Side-chain replacements in a minibinder against a Kutzneria homeodomain-like domain protein

The target is a homeodomain-like domain protein from Kutzneria.

Target sequence: MAPTAVRPPAGAWEEHAIRSLADGVGANAWARRAQLVMAAWRGDSVASIASDAGLTPHTVKRWLTMFDEQGVPGLMAQPGSGRRSRVSDGDRDRIVAVARKGRWTLESLTEAVRAEGIDLGAGQLRRILIAAGVNWR

Starting binder sequence: SFIRRRRRRALLKKAKKRIRIVEKRKDVSEELKQLVKALKKLIGIIEKIKKDDDDDDDDDDDDDDDDDDDDYLDVLYDVLRDLLKELQKKMRKQ

Here is the predicted structure of the unmutated complex.
């Protein structure tokens, strides 16, 4: 028996807001996160949503929980870069996977992650790993 | 870019004013309370971005990425505009 993956809309305004964001032109991260919510509202399981989106179930559940707690603004909560060099949700899943393959210094892990094609600095990497609860050392 | 910034500032001011009006009412529906909560969070995100952009002289970093910043902010202000329209509609029913 699969539990409900996300709360229902608080009202028609919230359903409309999510649909509008999900239907947005381009491939920005916010539209993709809104699409996770819409899939959950259609009754799709976390596992099915993750497979279709190229994400881990953990990452999907994280965004659905963020929506449960903060609504549409919770999906838009990554401001602060003047450029769009932000690490994607899929990149975060790959970073965690690399970190779990061994034991690292921060510098060597940064190099290994960059070898995977993810452009980030050591400071950003450290923040990602701490937020994910990953012990890389 | 100047006209867009003026329109955005006006929208933020309007949203804050409407929120204050709703917060003074005593018989507000739960749906309206949740809409106000969402608007306040969205305004907070927008203001944090603007504060980060105003730090130091790094704002002279070139104009080559203005379109990317405008697209990001366009989405934020589009959502704000939509939610504000819904707030105003529901204020009239209250």
């Amino acid at each position: 028996m699969a539990p409900t993956a996300v709360r229902p809309p608080a009202g028609a305004w919230e359903e409309h807001a999510i649909r509008s964001l999900a239907d947005g032109v381009g491939a920005n991260a916010w539209a993709r996160r809104a699409q996770l919510v819409m899939a959950a509202w259609r009754g799709d399981s976390v596992a099915s949503i993750a497979s279709d989106a190229g994400l881990t179930p953990h990452t999907v559940k994280r965004w659905l929980t963020m929506f449960d707690e903060q609504g549409v603004p919770g999906l838009m909560a990554q401001p602060g870069s003047g450029r769009r060099s932000r690490v994607s949700d899929g990149d975060r899943d790959r970073i965690v996977a690399v970190a779990r393959k061994g034991r690292w210094t921060l510098e060597s892990l940064t190099e290994a992650v960059r070898a995977e094609g993810i452009d980030l600095g050591a400071g950003q990497l450290r923040r990602i790993l701490i937020a994910a609860g990953v012990n890389w050392r | 870019s100047f006209i867009r910034r003026r329109r955005r500032r006006a929208l933020l001011k309007k949203a804050k004013k409407r929120i204050r009006i709703v917060e003074k009412r005593k018989d507000v529906s739960e749906e309206l309370k949740q809409l106000v909560k969402a608007l306040k969070k969205l305004i907070g995100i927008i203001e944090k971005i603007k504060k980060d952009d105003d730090d130091d002289d790094d704002d002279d970093d070139d104009d080559d990425d203005d379109d990317d910043d405008d697209d990001y902010l366009d989405v934020l202000y589009d959502v704000l505009r939509d939610l504000l329209k819904e707030l105003q509609k529901k204020m009239r029913k209250q």

All structures and binding effects described here are predicted by computation, not measured in the laboratory.

1. The first step, E31L, replaces a glutamate in the binder's second helix that lies against target G11 and W13 and hydrogen-bonds to the latter. It is predicted to impair binding severely, and the starting design is kept. No reliable bound arrangement emerges. Leucine cannot form a side-chain hydrogen bond, which suggests that this edge of the site prefers a polar partner.

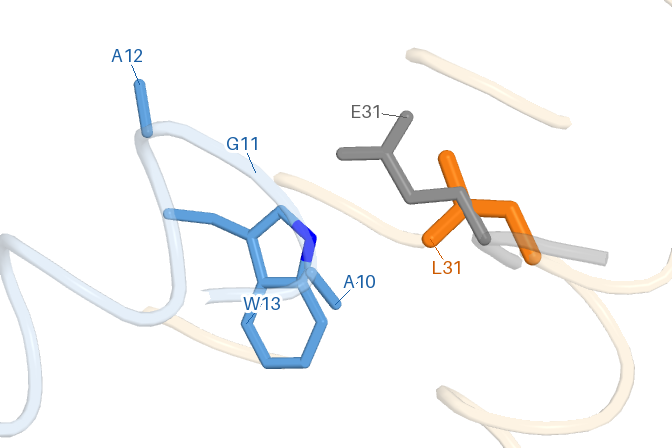
E31L beside target A10, G11, A12 and W13, with the old side chain in gray, the new one in orange and target residues in blue. The close-ups each come from a single predicted structure, whose polar contacts are dashed; the description keeps to bonds found in a majority of the models.

2. D68Q alters an aspartate in the binder's third helix that contacts target R84. Affinity is expected to fall, so the replacement is dropped. The variant cannot be placed with confidence; removing a negative charge beside arginine may weaken a useful attraction.

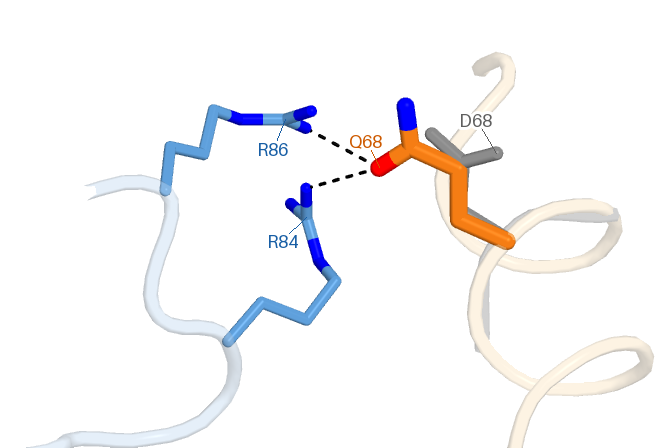
D68Q with target R84 and R86.

3. D61E lengthens a residue in the binder's acidic loop that has no lasting contact with the target. The step is predicted to impair binding and is set aside. Glutamate makes no stable contact either, so the contacts leave the result unexplained.

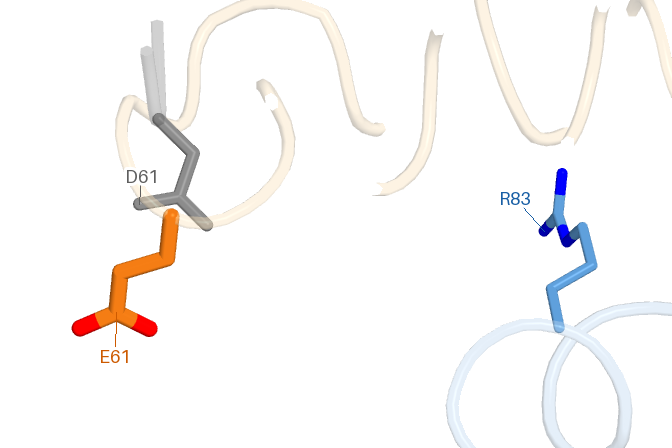
D61E with target R83.

4. V75W replaces a third-helix valine that rests against target W30. A large reduction in affinity is expected, and valine stays. The complex no longer has a dependable geometry, perhaps because the bulky indole cannot fit where a compact side chain sat.

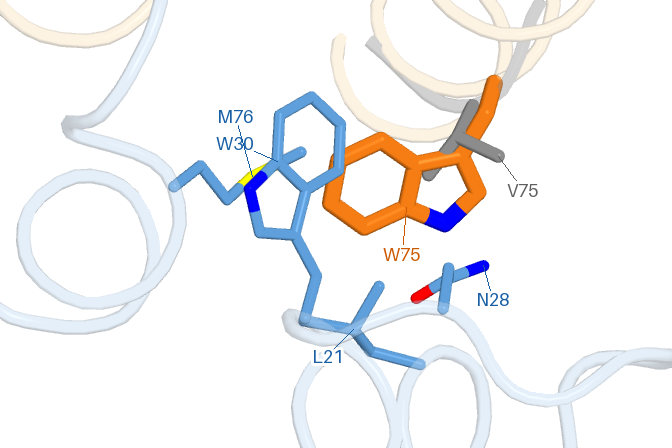
V75W laid onto the earlier design's pose, with target L21, N28, W30 and M76.

5. L83Y changes a third-helix leucine that contacts target W13. This step is predicted to improve binding greatly and gives the best design so far. The binder repositions, and its tyrosine reaches target A17 and V72 as well as W13. The broad ring probably covers this nonpolar patch more completely than leucine does.

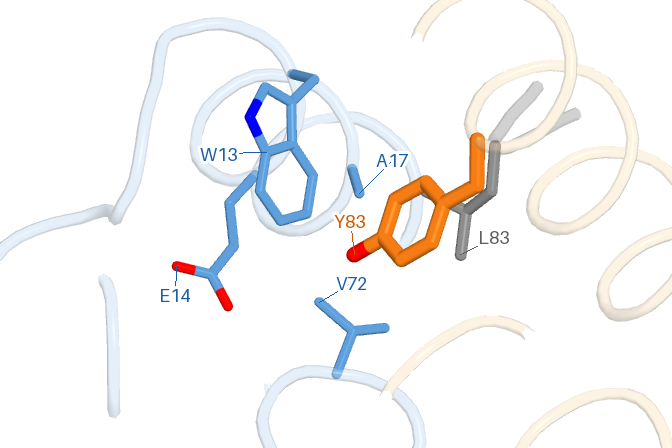
L83Y with target W13, E14, A17 and V72.

6. In D62E+L76P+E86D, binder D62 is a loop residue without a stable partner, while in the third helix L76 meets target W30 and M76, and E86 meets target W13. The combination is expected to reduce affinity and is not kept. The new helical residues retain those partners, but the binder moves: its A38 trades target P73 for W13, and its D53 loses a salt bridge to target R84. Proline may distort the helix, although its effect is not isolated.

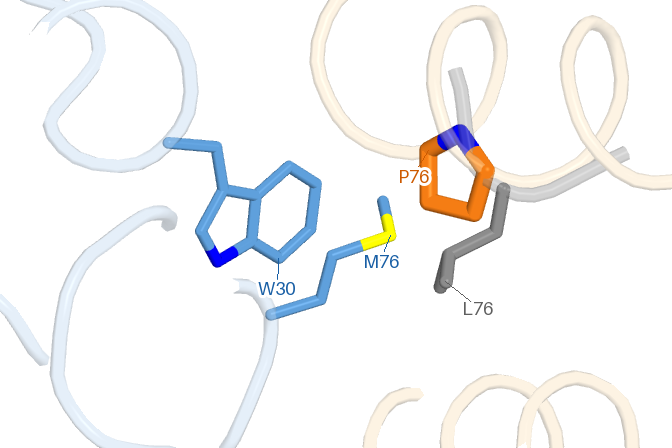
L76P with target W30 and M76.

7. L35R+D53N+E86L replaces binder L35 and E86, which contact target W13 from the second and third helices, and D53, the salt-bridge partner of target R84. Binding is predicted to be strongly impaired, leaving the best design so far unchanged. No convincing complex forms. Arginine may fit poorly in leucine's place, and asparagine cannot make a salt bridge, but the contributions cannot be separated.

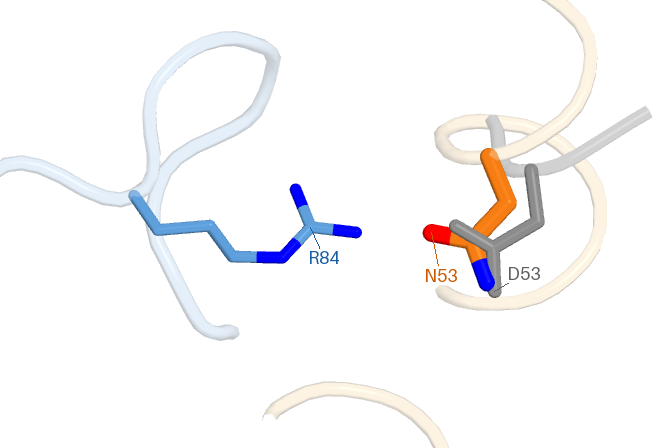
D53N laid onto the earlier design's pose, with target R84.

8. Y72A+V75T+Y83F alters the binder's third helix, where Y72 contacts target A27 and W30, V75 grazes target L21, A27, W30 and M76, and Y83 covers target W13, A17 and V72. Expected affinity drops sharply, and the set is discarded. In a shifted complex, alanine and threonine contact only W30, phenylalanine keeps tyrosine's partners, and the binder's D53 salt bridge disappears. Reduced nonpolar coverage around W30 is a plausible cause, though the missing hydroxyl at binder position 83 could also matter.

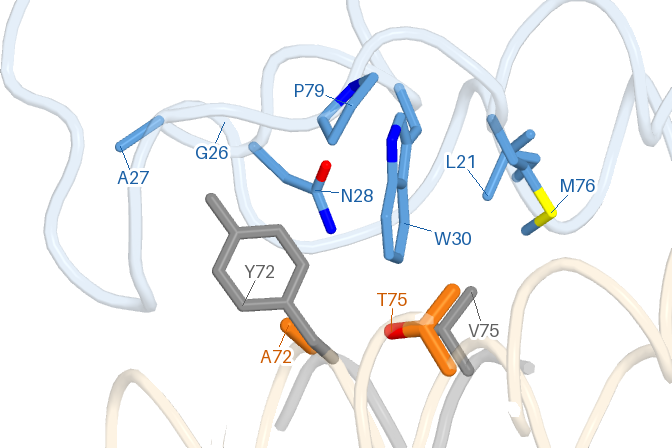
Y72A+V75T with target L21, A27, W30 and M76 among the residues drawn.

9. K41I+L42R+D53Y changes the second helix, where binder K41 lies along target Q70 and P73, L42 meets P73, and D53 pairs with target R84. The step is predicted to impair binding heavily and is not adopted. The binder's position becomes uncertain. Burying arginine in place of leucine could be costly, but either accompanying replacement may share responsibility.

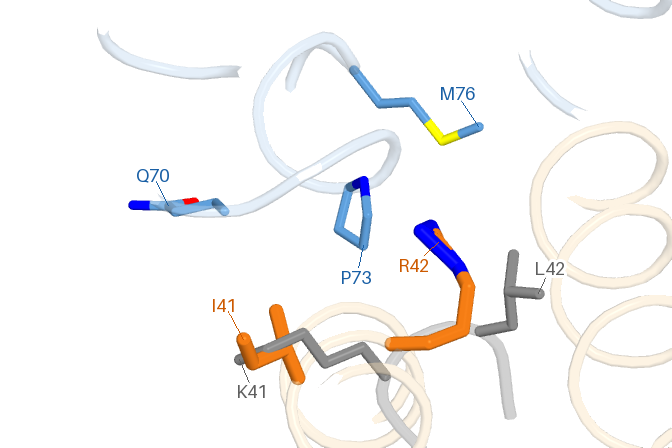
K41I+L42R with target Q70, P73 and M76.

10. L42M replaces only that leucine beside target P73. Affinity is expected to stay about the same, and leucine is retained. Methionine also reaches target M76, and as the binder resettles, its I45, V75 and V79 gain contacts with target W30, L21 and V72, respectively. Binder E31 loses its hydrogen bond, K41 leaves target Q70, and I45 leaves target P73. These gains and losses appear to balance.

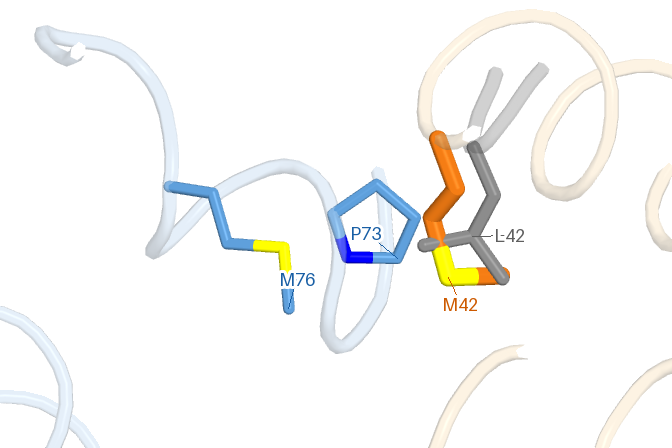
L42M with target P73 and M76.

11. E31D shortens the binder glutamate that hydrogen-bonds to target W13. This replacement is predicted to impair binding, so it is not carried forward. Aspartate holds no consistent contact, suggesting that its carboxylate reaches the tryptophan less readily in this design.

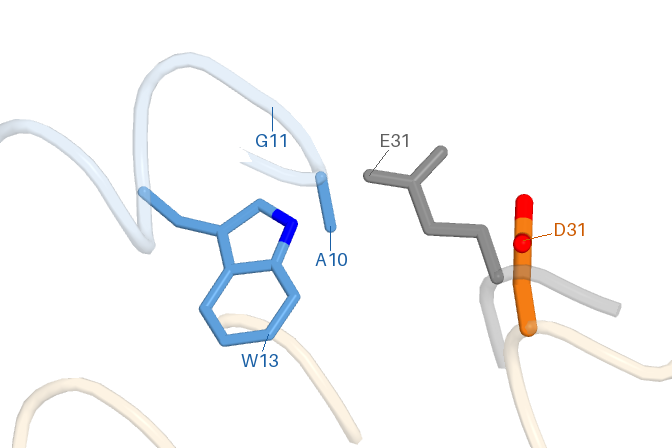
E31D with target A10, G11 and W13.

12. A38V+I49N+D69Y replaces binder A38, which faces target P73 from the second helix, along with I49 in that helix and D69 in the third, neither of which has a regular target partner. A large loss of affinity is expected, and none of the replacements is kept. The variant has no well-defined placement. Branched valine may crowd a close approach, although the other replacements could disturb the binder's own fold.

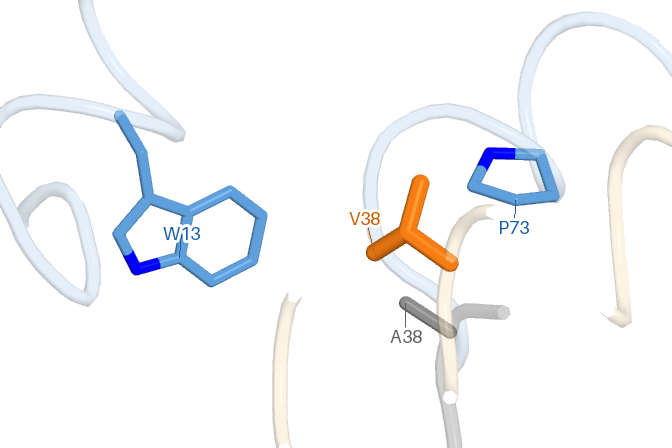
A38V with target W13 and P73.

13. D58N removes a charge from a binder loop position that does not stably engage the target. Predicted binding is essentially unchanged, and the best design so far stands. Asparagine likewise finds no partner, so this particular charge seems dispensable.

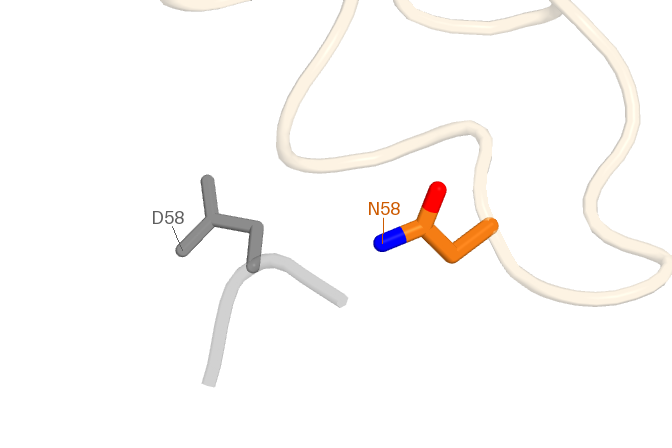
D58N, with the old binder laid onto the new pose and no target residue near enough to draw.

14. D62H replaces another loop aspartate lacking a persistent target contact. The step is expected to have little effect on affinity and is not retained. Although the binder moves, histidine stays unengaged, which probably explains the tolerance.

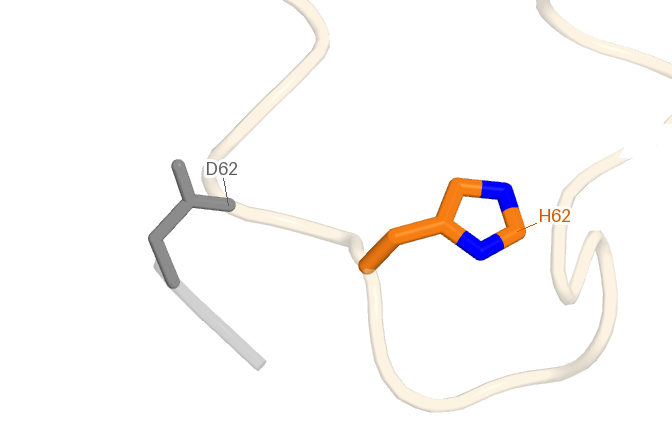
D62H, with the old binder laid onto the new pose and no target residue within drawing range.

15. E31N+I49M+K90R changes binder E31, hydrogen-bonded to target W13; I49, which has no fixed partner; and third-helix K90, which brushes W13. No appreciable change in binding is predicted, so the earlier residues remain. Asparagine hydrogen-bonds to W13 and the target A10 backbone, while methionine and arginine behave like their predecessors. Binder L42 gains target M76, and the D53 salt bridge is lost. A neutral amide can apparently serve at binder position 31 in this combination.

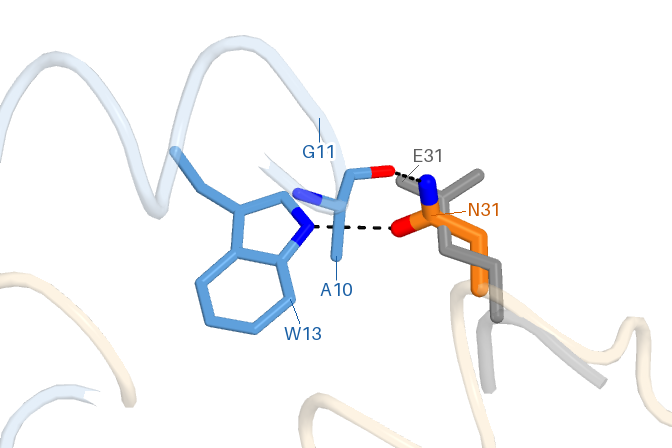
E31N with target A10, G11 and W13.

16. In K41R+D82I+E86Y, binder K41 contacts target Q70 and P73, third-helix D82 lightly meets target H16, and E86 lies against target W13. The combination is expected to enhance affinity and becomes the best design so far. Arginine keeps lysine's partners, isoleucine settles against target H16 and A17, and tyrosine covers target A12, W13 and H16, hydrogen-bonding to the histidine. Binder A38 gains target W13, while the D53 salt bridge is lost. Exchanging acids for larger, less polar side chains probably suits this target helix, but no single replacement can be credited.

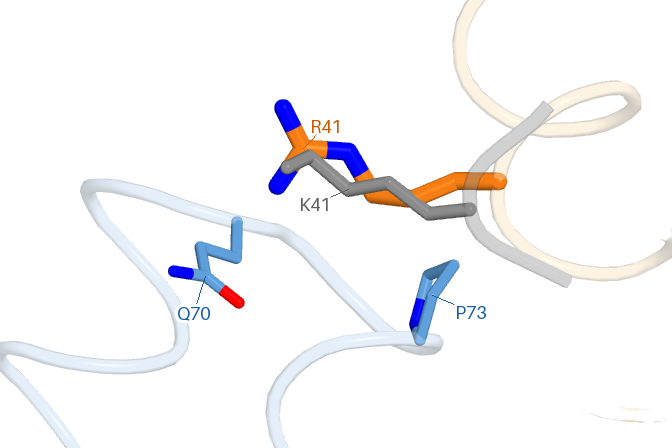
K41R with target Q70 and P73.

17. E31D+I49M+L76M replaces binder E31, which contacts and hydrogen-bonds to target W13; I49, which skims target R83; and L76, which meets target W30 and M76. Affinity is expected to remain similar, and the set is not adopted. Aspartate keeps the hydrogen bond here, unlike in step 11, so its reach seems to depend on its surroundings. The methionine at binder position 76 preserves leucine's contacts, whereas that at 49 has none. Binder I45 loses target A77 and Y72 loses target G82, apparently at little net cost.

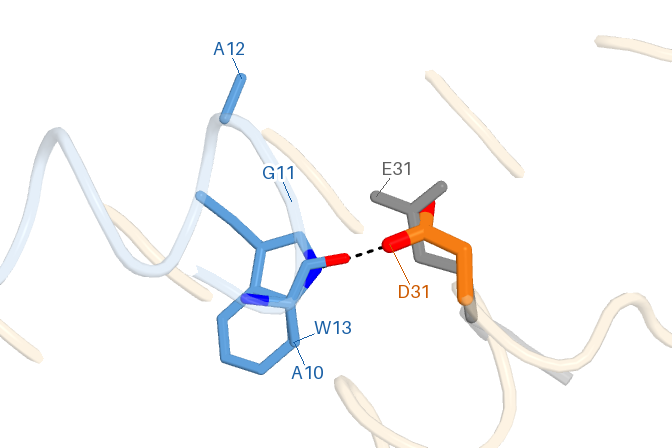
E31D with target A10, G11, A12 and W13.

The best design overall comes from step 16 and carries K41R+D82I+L83Y+E86Y. Its interface is modelled with confidence, and it is predicted to bind far better than the starting design.

Final binder sequence: SFIRRRRRRALLKKAKKRIRIVEKRKDVSEELKQLVKALKRLIGIIEKIKKDDDDDDDDDDDDDDDDDDDDYLDVLYDVLRIYLKYLQKKMRKQ

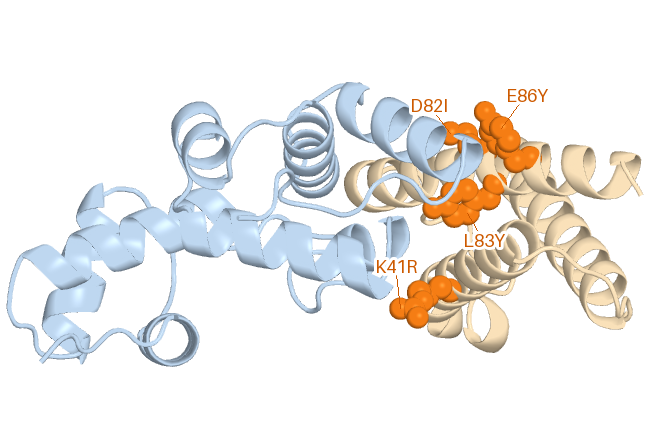
The final complex, with the target in pale blue, the binder in pale orange and side chains that differ from the start as orange spheres.

The predictions favor broad coverage of the target helix bearing W13, H16 and A17. Tyrosine at binder position 83 has the clearest support, and I82 and Y86 extend that surface within a favorable combination that includes R41. From the second helix, binder Q34, L35 and A38 also meet target W13, and position 31 favors a hydrogen-bonding side chain, with glutamate more dependable than aspartate.

Around target W30, P73 and M76, the predictions favor largely nonpolar residues: binder I45, aromatic Y72, compact V75, V79, and leucine or methionine at 42 and 76. Binder R41 lies along target Q70 and P73. Aspartate is preferred to glutamine at binder position 68, whereas the D53 salt bridge and the individual loop charges at 58 and 62 appear expendable. The replacements to avoid are leucine at binder position 31, tryptophan at 75 and, for unclear reasons, glutamate at 61. Arginine at 35 or 42, valine at 38, alanine at 72 and proline at 76 also warrant caution, although each appears only in an unfavorable combination.